# Mutating a minibinder against a bacterial pleckstrin homology domain

How can a small protein grip a surface where greasy loops lie beside exposed backbone and charges of both signs? Nonpolar side chains need covering, while polar groups need partners to replace the water they lose. This site, on a bacterial pleckstrin homology domain-containing protein from Bacillaceae, poses that problem to an 84-residue minibinder that faces it with two helices.

Target sequence: MGLFKSGDNKAKHREHAEEFLFEGEELKGTYGLMVDFVAFTSHRILFVDRSLMSKSRSVVVSIPYSKIEECAIEKTGMFSFSNNIEIATKSKTHELQFLKDSDVMEFYRELTERMCRG

Starting binder sequence: GPPVDFIFPLDIEEEDKRFVKGVLGYQIGEHPDVDVYYNDDNDLVVEVRNPAIAPEVLARAQDLLGQALEVAARHAAKRARARQ

Predicted complex (target, then binder):
């Protein structure tokens, strides 16, 4: 059993994220998205932005914590939240759609802490 | 044993079909015994070549499909508003 494991901290996601790190940068972890992942580092978040309109184009996005203006999560009920986080920067708002089994609230807490503490 | 096909008719826009297939393809279609595609009737097919894993694949496919369709519906609503 366990054919399909949690998308958080998967080895292949960590290995992929490691390719983009600079000297001295520490990978803190990864969270599974419906497609690909988002990575936390000591300096930034990293994720792949695939267009819903075209699957042939993808972009690896790096956003330093100091450049994130807002992080939003939608409440869907009295005791629940969506698995969609919007991250606003000066240039655009990025939508991250997390898998249901990903710890989206921990992602939100960690990201907002880093945004506030710098 | 013989392959098992799970077929899901979807009544959604073409770009949302690409998104749904993308999600299932990424999450389960990378497994060597699983293919995810649209057939000639434009229904989503999850084909499992190893019957021993088919129940687990089906359960995961149904869960992923539910999640992906919810996102697709939200995006379709946004497109509809933008057209007005």
């Amino acid at each position: 059993m366990g054919l399909f494991k949690s998308g958080d901290n998967k080895a292949k996601h960590r290995e992929h994220a490691e390719e983009f790190l600079f000297e001295g940068e520490e990978l803190k972890g990864t969270y599974g998205l419906m497609v690909d992942f988002v990575a936390f580092t000591s300096h930034r978040i990293l994720f792949v932005d695939r267009s819903l309109m075209s699957k042939s184009r993808s972009v690896v996005v790096s956003i330093p914590y100091s450049k994130i203006e807002e992080c939003a999560i939608e409440k869907t009920g009295m005791f629940s939240f969506s698995n969609n986080i919007e991250i606003a920067t000066k240039s655009k708002t990025h939508e991250l759609q997390f898998l249901k089994d990903s710890d989206v609230m921990e992602f939100y807490r960690e990201l907002t802490e880093r945004m506030c503490r710098g | 044993g013989p392959p098992v096909d799970f077929i899901f008719p979807l009544d959604i826009e073409e770009e949302d079909k690409r998104f749904v297939k993308g999600v299932l393809g990424y999450q389960i279609g990378e497994h060597p015994d699983v293919d995810v595609y649209y057939n000639d009737d434009n229904d989503l097919v999850v084909e499992v070549r190893n019957p021993a894993i088919a129940p687990e694949v089906l359960a995961r496919a149904q869960d992923l499909l539910g999640q992906a369709l919810e996102v697709a519906a939200r995006h379709a609503a946004k497109r509809a508003r933008a057209r007005q």

Every structure and every effect on binding here is a computational prediction, not a measurement. Each trial makes one mutation in the baseline, the best binder so far.

## Trial 1: H75->R

Binder H75, in helix 2, lies against target E95 and hydrogen-bonds to it. Does H75->R leave predicted binding better or worse than the baseline?

Neither; it looks about equal. Arginine forms a salt bridge with E95, perhaps trading one useful polar contact for another. The starting design remains the baseline.

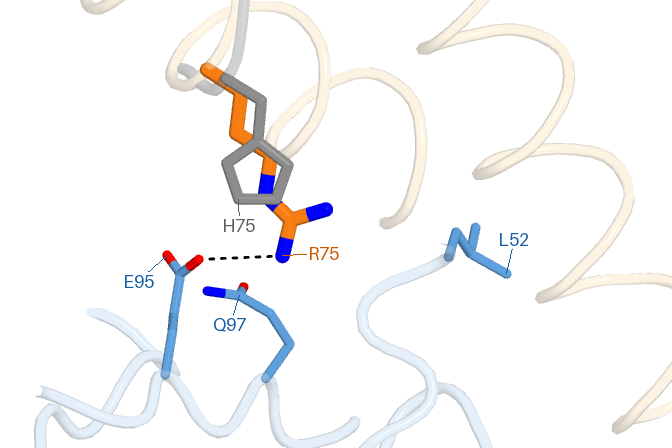
H75->R near target L52, E95 and Q97, with the old side chain gray, the new one orange and target residues blue. Here and below, any dashes link polar atoms that lie close in one sampled model; the text goes by what most predictions agree on, which may be fewer bonds.

## Trial 2: E15->L

Binder E15, in helix 1, rests against target M53. Would the E15->L variant be a stronger or weaker candidate?

Neither; it seems equivalent in the prediction and is not kept. Leucine also touches M53, so giving this methionine a nonpolar neighbor apparently adds little.

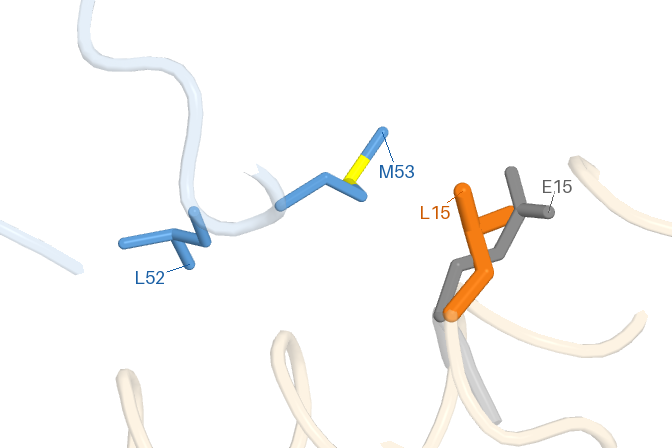
E15->L beside target L52 and M53.

## Trial 3: D63->Y

Binder D63, in helix 2, forms a salt bridge with target K100. Is D63->Y expected to increase affinity?

No change is expected, and D63 stays. Tyrosine lies against target K100 and D101 and hydrogen-bonds to the D101 backbone, which may offset the lost charge pair.

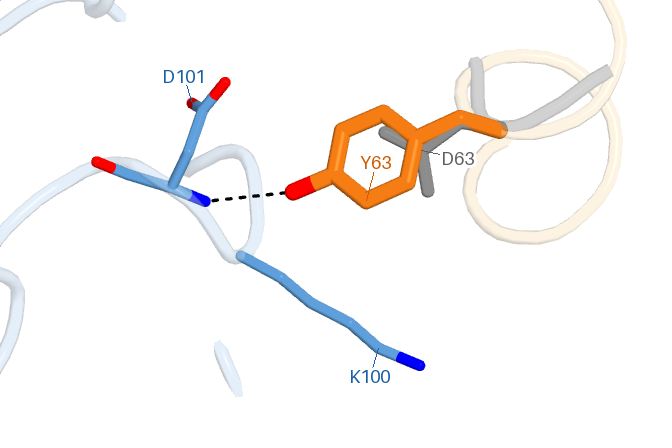
D63->Y beside target K100 and D101.

## Trial 4: V23->P

Binder V23, in helix 1, contacts target M34. Does V23->P improve modelled binding, or is it a liability?

It is a predicted liability. Proline touches target M34 and V35, but binder V71 loses M34 and binder F19 loses target L52. Proline lacks the backbone hydrogen that helices use for bonding, so it may distort helix 1.

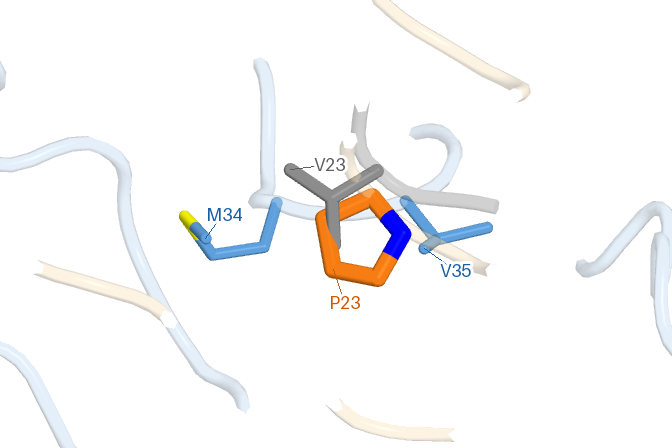
V23->P beside target M34 and V35.

## Trial 5: V57->D

Binder V57, in helix 2, sits against the ring of target F4. Is predicted binding better or worse with V57->D?

Far worse. No reliable bound arrangement emerges, so the new contacts are unknown. A likely cause is the cost of stripping water from a carboxylate to place it against a nonpolar ring.

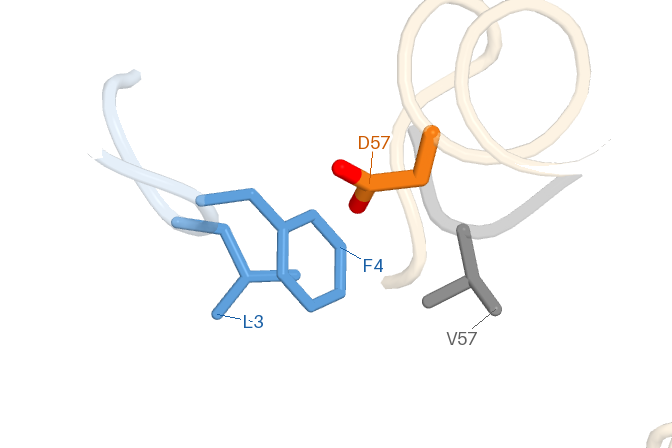
V57->D near target L3 and F4, with the variant laid onto the earlier design's pose.

## Trial 6: E15->I

Binder E15 contacts target M53 in the baseline. Would E15->I make a stronger or weaker candidate?

Neither; predicted binding seems equivalent, and glutamate stays. Isoleucine only grazes target L52. With glutamate, leucine and isoleucine faring alike, this position probably contributes little.

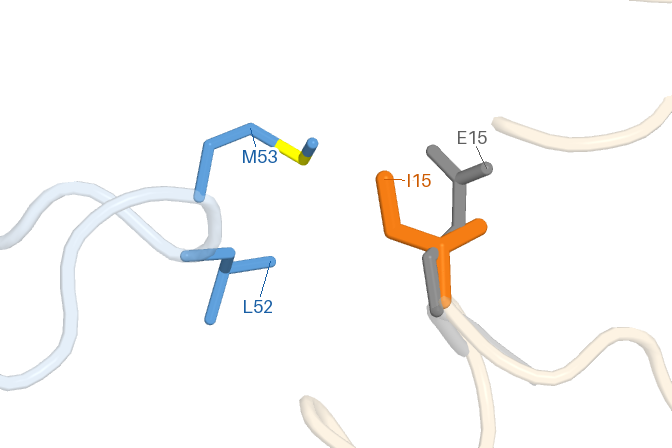
E15->I near target L52 and M53.

## Trial 7: K78->R

Binder K78, in helix 2, only just reaches target E95. Should K78->R be expected to raise affinity?

No; the prediction is about the same, so lysine stays. Arginine makes a salt bridge with E95, but binder R74 already pairs with that glutamate, possibly leaving little to gain from this position.

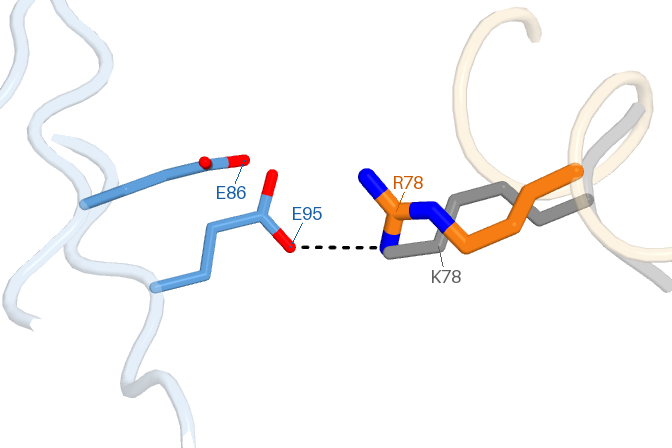
K78->R near target E86 and E95.

## Trial 8: V23->L

Binder V23 meets target M34 with a short, branched side chain. Does V23->L help or hinder modelled binding?

It hinders it. Leucine still touches M34, but binder Q27 loses its hydrogen bond to the target L33 backbone and its contact with target L99. The longer side chain may hold the next helical turn out of place.

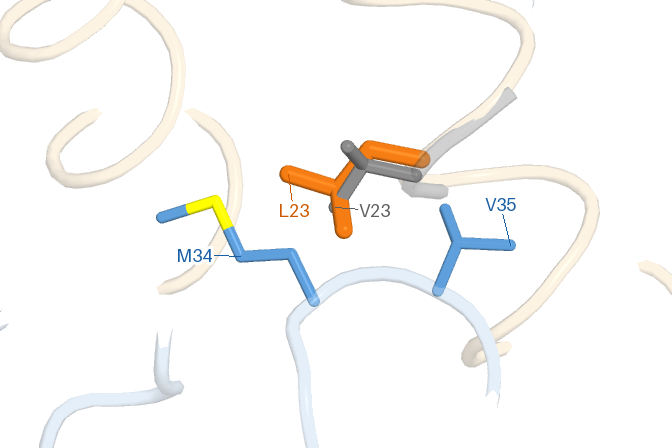
V23->L beside target M34 and V35.

## Trial 9: Y26->Q

Binder Y26, in helix 1, hydrogen-bonds to target H13 and lies against target V35 and D36. Does Y26->Q leave predicted binding better or worse?

Better, and this variant becomes the baseline. Glutamine gives up H13 but stays against V35 and D36 and hydrogen-bonds to the backbone of target L33 and D36. Its amide both donates and accepts hydrogen bonds, which probably suits this loop. Binder F19 shifts from target L52 to V35, binder V23 also reaches V35, and binder E30 gains a salt bridge with target K10.

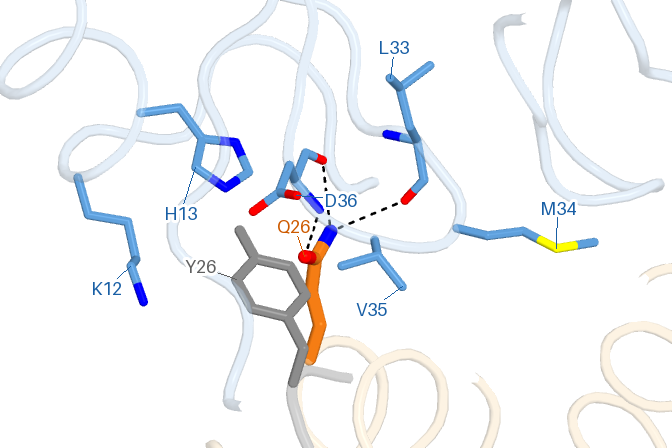
Y26->Q among target H13, L33, M34, V35 and D36.

## Trial 10: Q26->R

Binder Q26 now bonds to the backbone of target L33 and D36. Would the Q26->R variant be a stronger or weaker candidate?

Weaker, the prediction suggests. Arginine forms a salt bridge with D36 but loses the backbone bonds and approaches the positive target R50. Those costs appear to outweigh the new pairing.

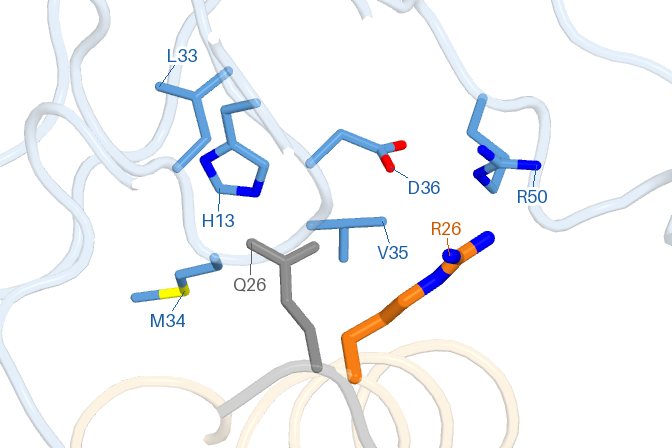
Q26->R among target L33, V35, D36 and R50.

## Trial 11: F19->N

Binder F19, in helix 1, rests its ring on target V35. Is F19->N expected to increase affinity?

No; a large decrease is expected. Asparagine finds no lasting contact, and binder Q26 loses its bond to the target L33 backbone. A small polar group probably cannot replace the ring's nonpolar cover.

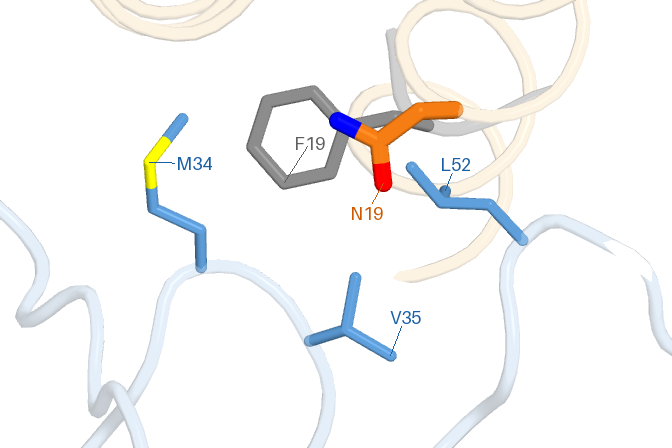
F19->N near target M34, V35 and L52.

## Trial 12: I28->M

Binder I28, in helix 1, touches target F4. Does I28->M improve computed binding, or is it a liability?

It is a predicted liability. Methionine still meets F4, but binder H31 loses that ring and binder Q26 loses its bond to target L33. The stiffer, branched isoleucine may shape the space around F4 better.

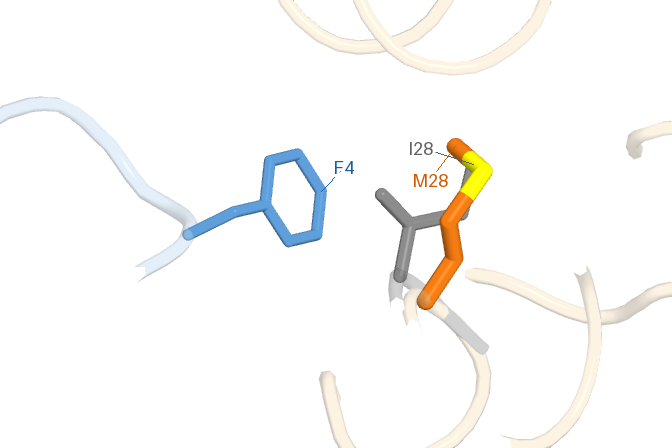
I28->M beside target F4.

## Trial 13: L64->M

Binder L64, in helix 2, lies against target L99. Is predicted binding better or worse after L64->M?

Far worse. Methionine keeps the L99 contact, so the local picture does not explain so large a drop. Binder Q26, E30 and H31 lose target L33, K10 and F4, respectively, which may reflect a wider shift in fit.

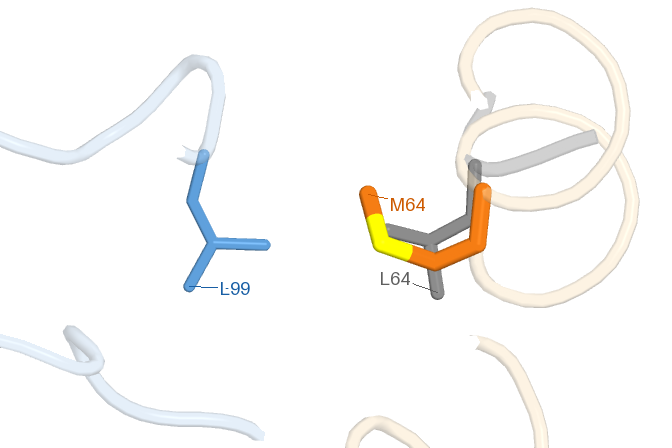
L64->M beside target L99.

## Trial 14: F19->G

Binder F19 covers target V35 in the baseline. Would F19->G give a stronger or weaker candidate?

Much weaker, by prediction. Glycine scarcely reaches V35, and binder Q26 and E30 lose target L33 and K10, respectively. Glycine may loosen the helix, but the similar result with asparagine points to the missing ring.

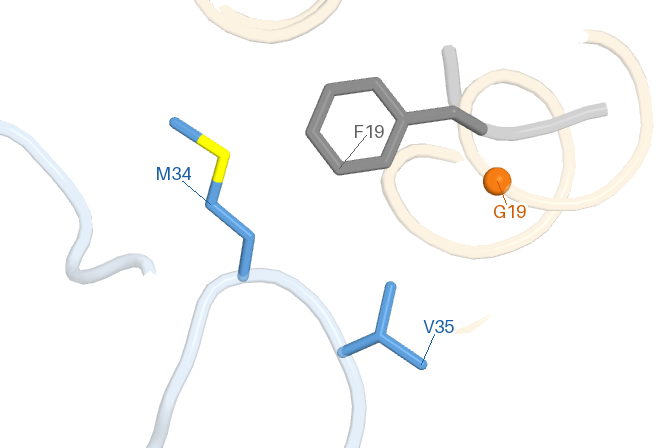
F19->G near target M34 and V35.

## Trial 15: Q26->D

Binder Q26 offers a neutral amide to the backbone of target L33 and D36. Is higher affinity expected from Q26->D?

No; a decrease is expected. Aspartate keeps target V35 and the D36 backbone bond, but loses L33 and brings its negative charge near that of D36. Together with the arginine result, this suggests that both reach and neutrality matter.

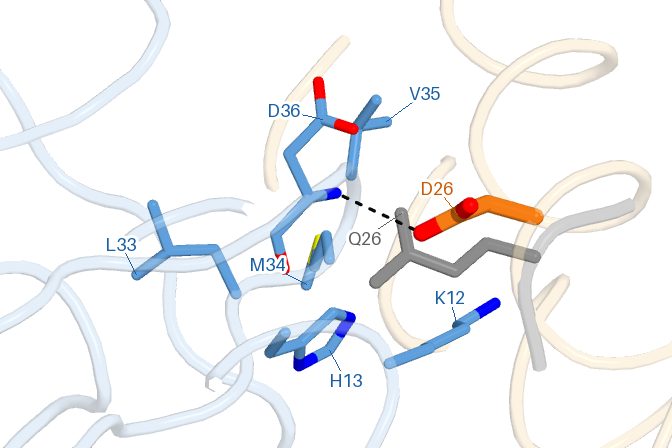
Q26->D among target L33, M34, V35 and D36.

## Trial 16: I53->Y

Binder I53, in helix 2, contacts target L3. Is I53->Y an asset or a liability for modelled binding?

A large liability. Tyrosine still touches L3, but binder H31 no longer does, and binder Q26 and E30 again lose target L33 and K10. The bulky ring may crowd this end of the interface.

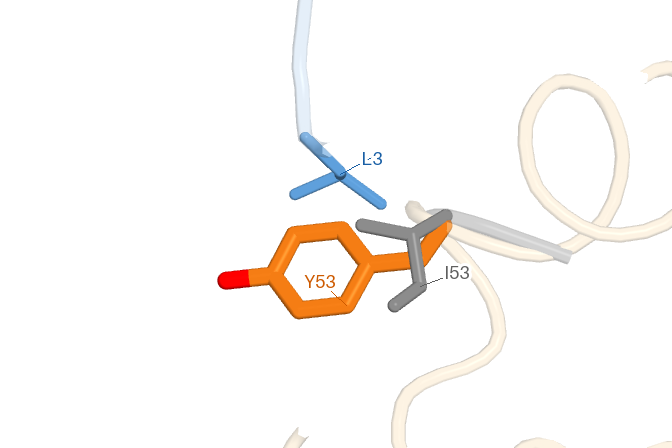
I53->Y beside target L3.

## Trial 17: R60->N

Binder R60, in helix 2, lies against target F4 and forms a salt bridge with target D101. Does R60->N leave predicted binding better or worse?

Far worse. Asparagine touches F4 but loses the salt bridge, and several helix 1 contacts with the target's L33 to D36 loop disappear. Arginine's length and charge probably let it serve both partners at once.

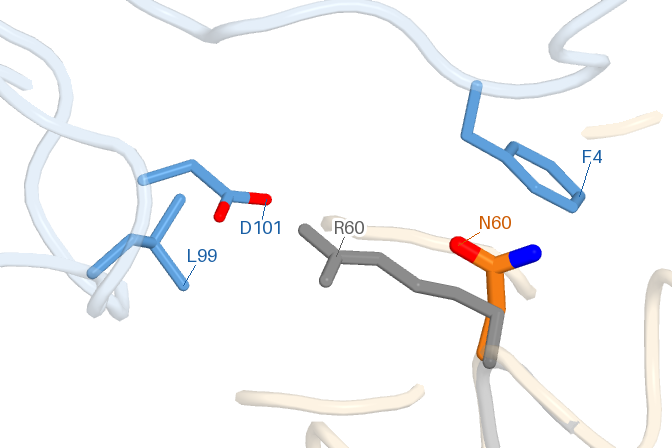
R60->N near target F4, L99 and D101.

## Trial 18: H75->R

Binder H75 hydrogen-bonds to target E95 in a baseline that now carries Y26->Q. Would H75->R make this a stronger or weaker candidate?

Stronger, the prediction suggests, and the mutation is kept. Arginine forms a salt bridge with E95 alongside binder R74, and charge attraction plausibly helps. The same bridge brings no clear gain in trial 1, so the benefit seems to depend on Y26->Q, though the contacts do not show why.

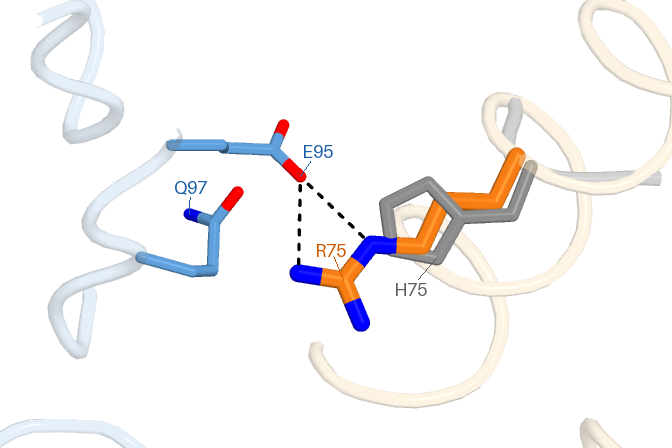
H75->R beside target E95 and Q97.

## The design with Y26->Q and H75->R

The best design carries these two mutations. It is predicted to bind far better than the start, and its interface is modelled with confidence.

Final binder sequence: GPPVDFIFPLDIEEEDKRFVKGVLGQQIGEHPDVDVYYNDDNDLVVEVRNPAIAPEVLARAQDLLGQALEVAARRAAKRARARQ

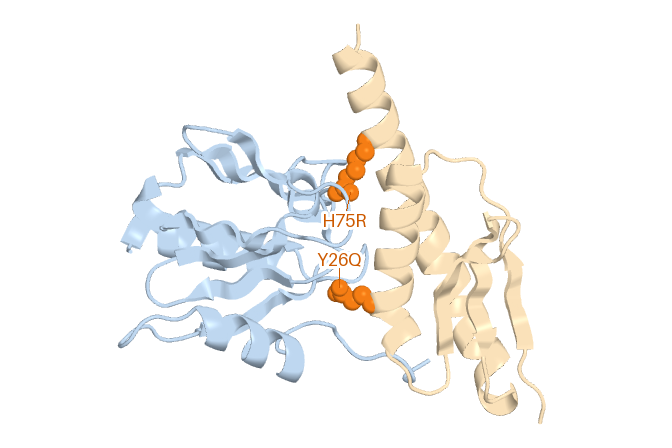
The final complex, with the target pale blue, the binder pale orange and the side chains from Y26->Q and H75->R as orange spheres.

## What this target wants from a binder

Along the target's L33 to D36 loop, the predictions favor nonpolar cover beside neutral hydrogen bonding. The binder supplies a ring at F19, a compact valine at V23, and amides at Q26 and Q27 that reach the backbone. Avoid removing the ring at 19, placing proline or leucine at 23, or putting either charge at 26.

Around target L3, F4 and L99, the predictions favor the binder's branched nonpolar I28, I53, V57 and L64. Shape appears to count, since even methionine fares worse at 28 and far worse at 64. Tyrosine at 53 and aspartate at 57 also carry large predicted costs.

For the target's acidic groups, the predictions favor binder arginines: R60 facing D101 and, with Q26 present, R75 joining R74 at E95. Binder positions 15, 63 and 78 tolerate the mutations tried without improving. A new salt bridge alone is no assurance of a predicted gain, so weigh it against the contacts it displaces and the charges nearby.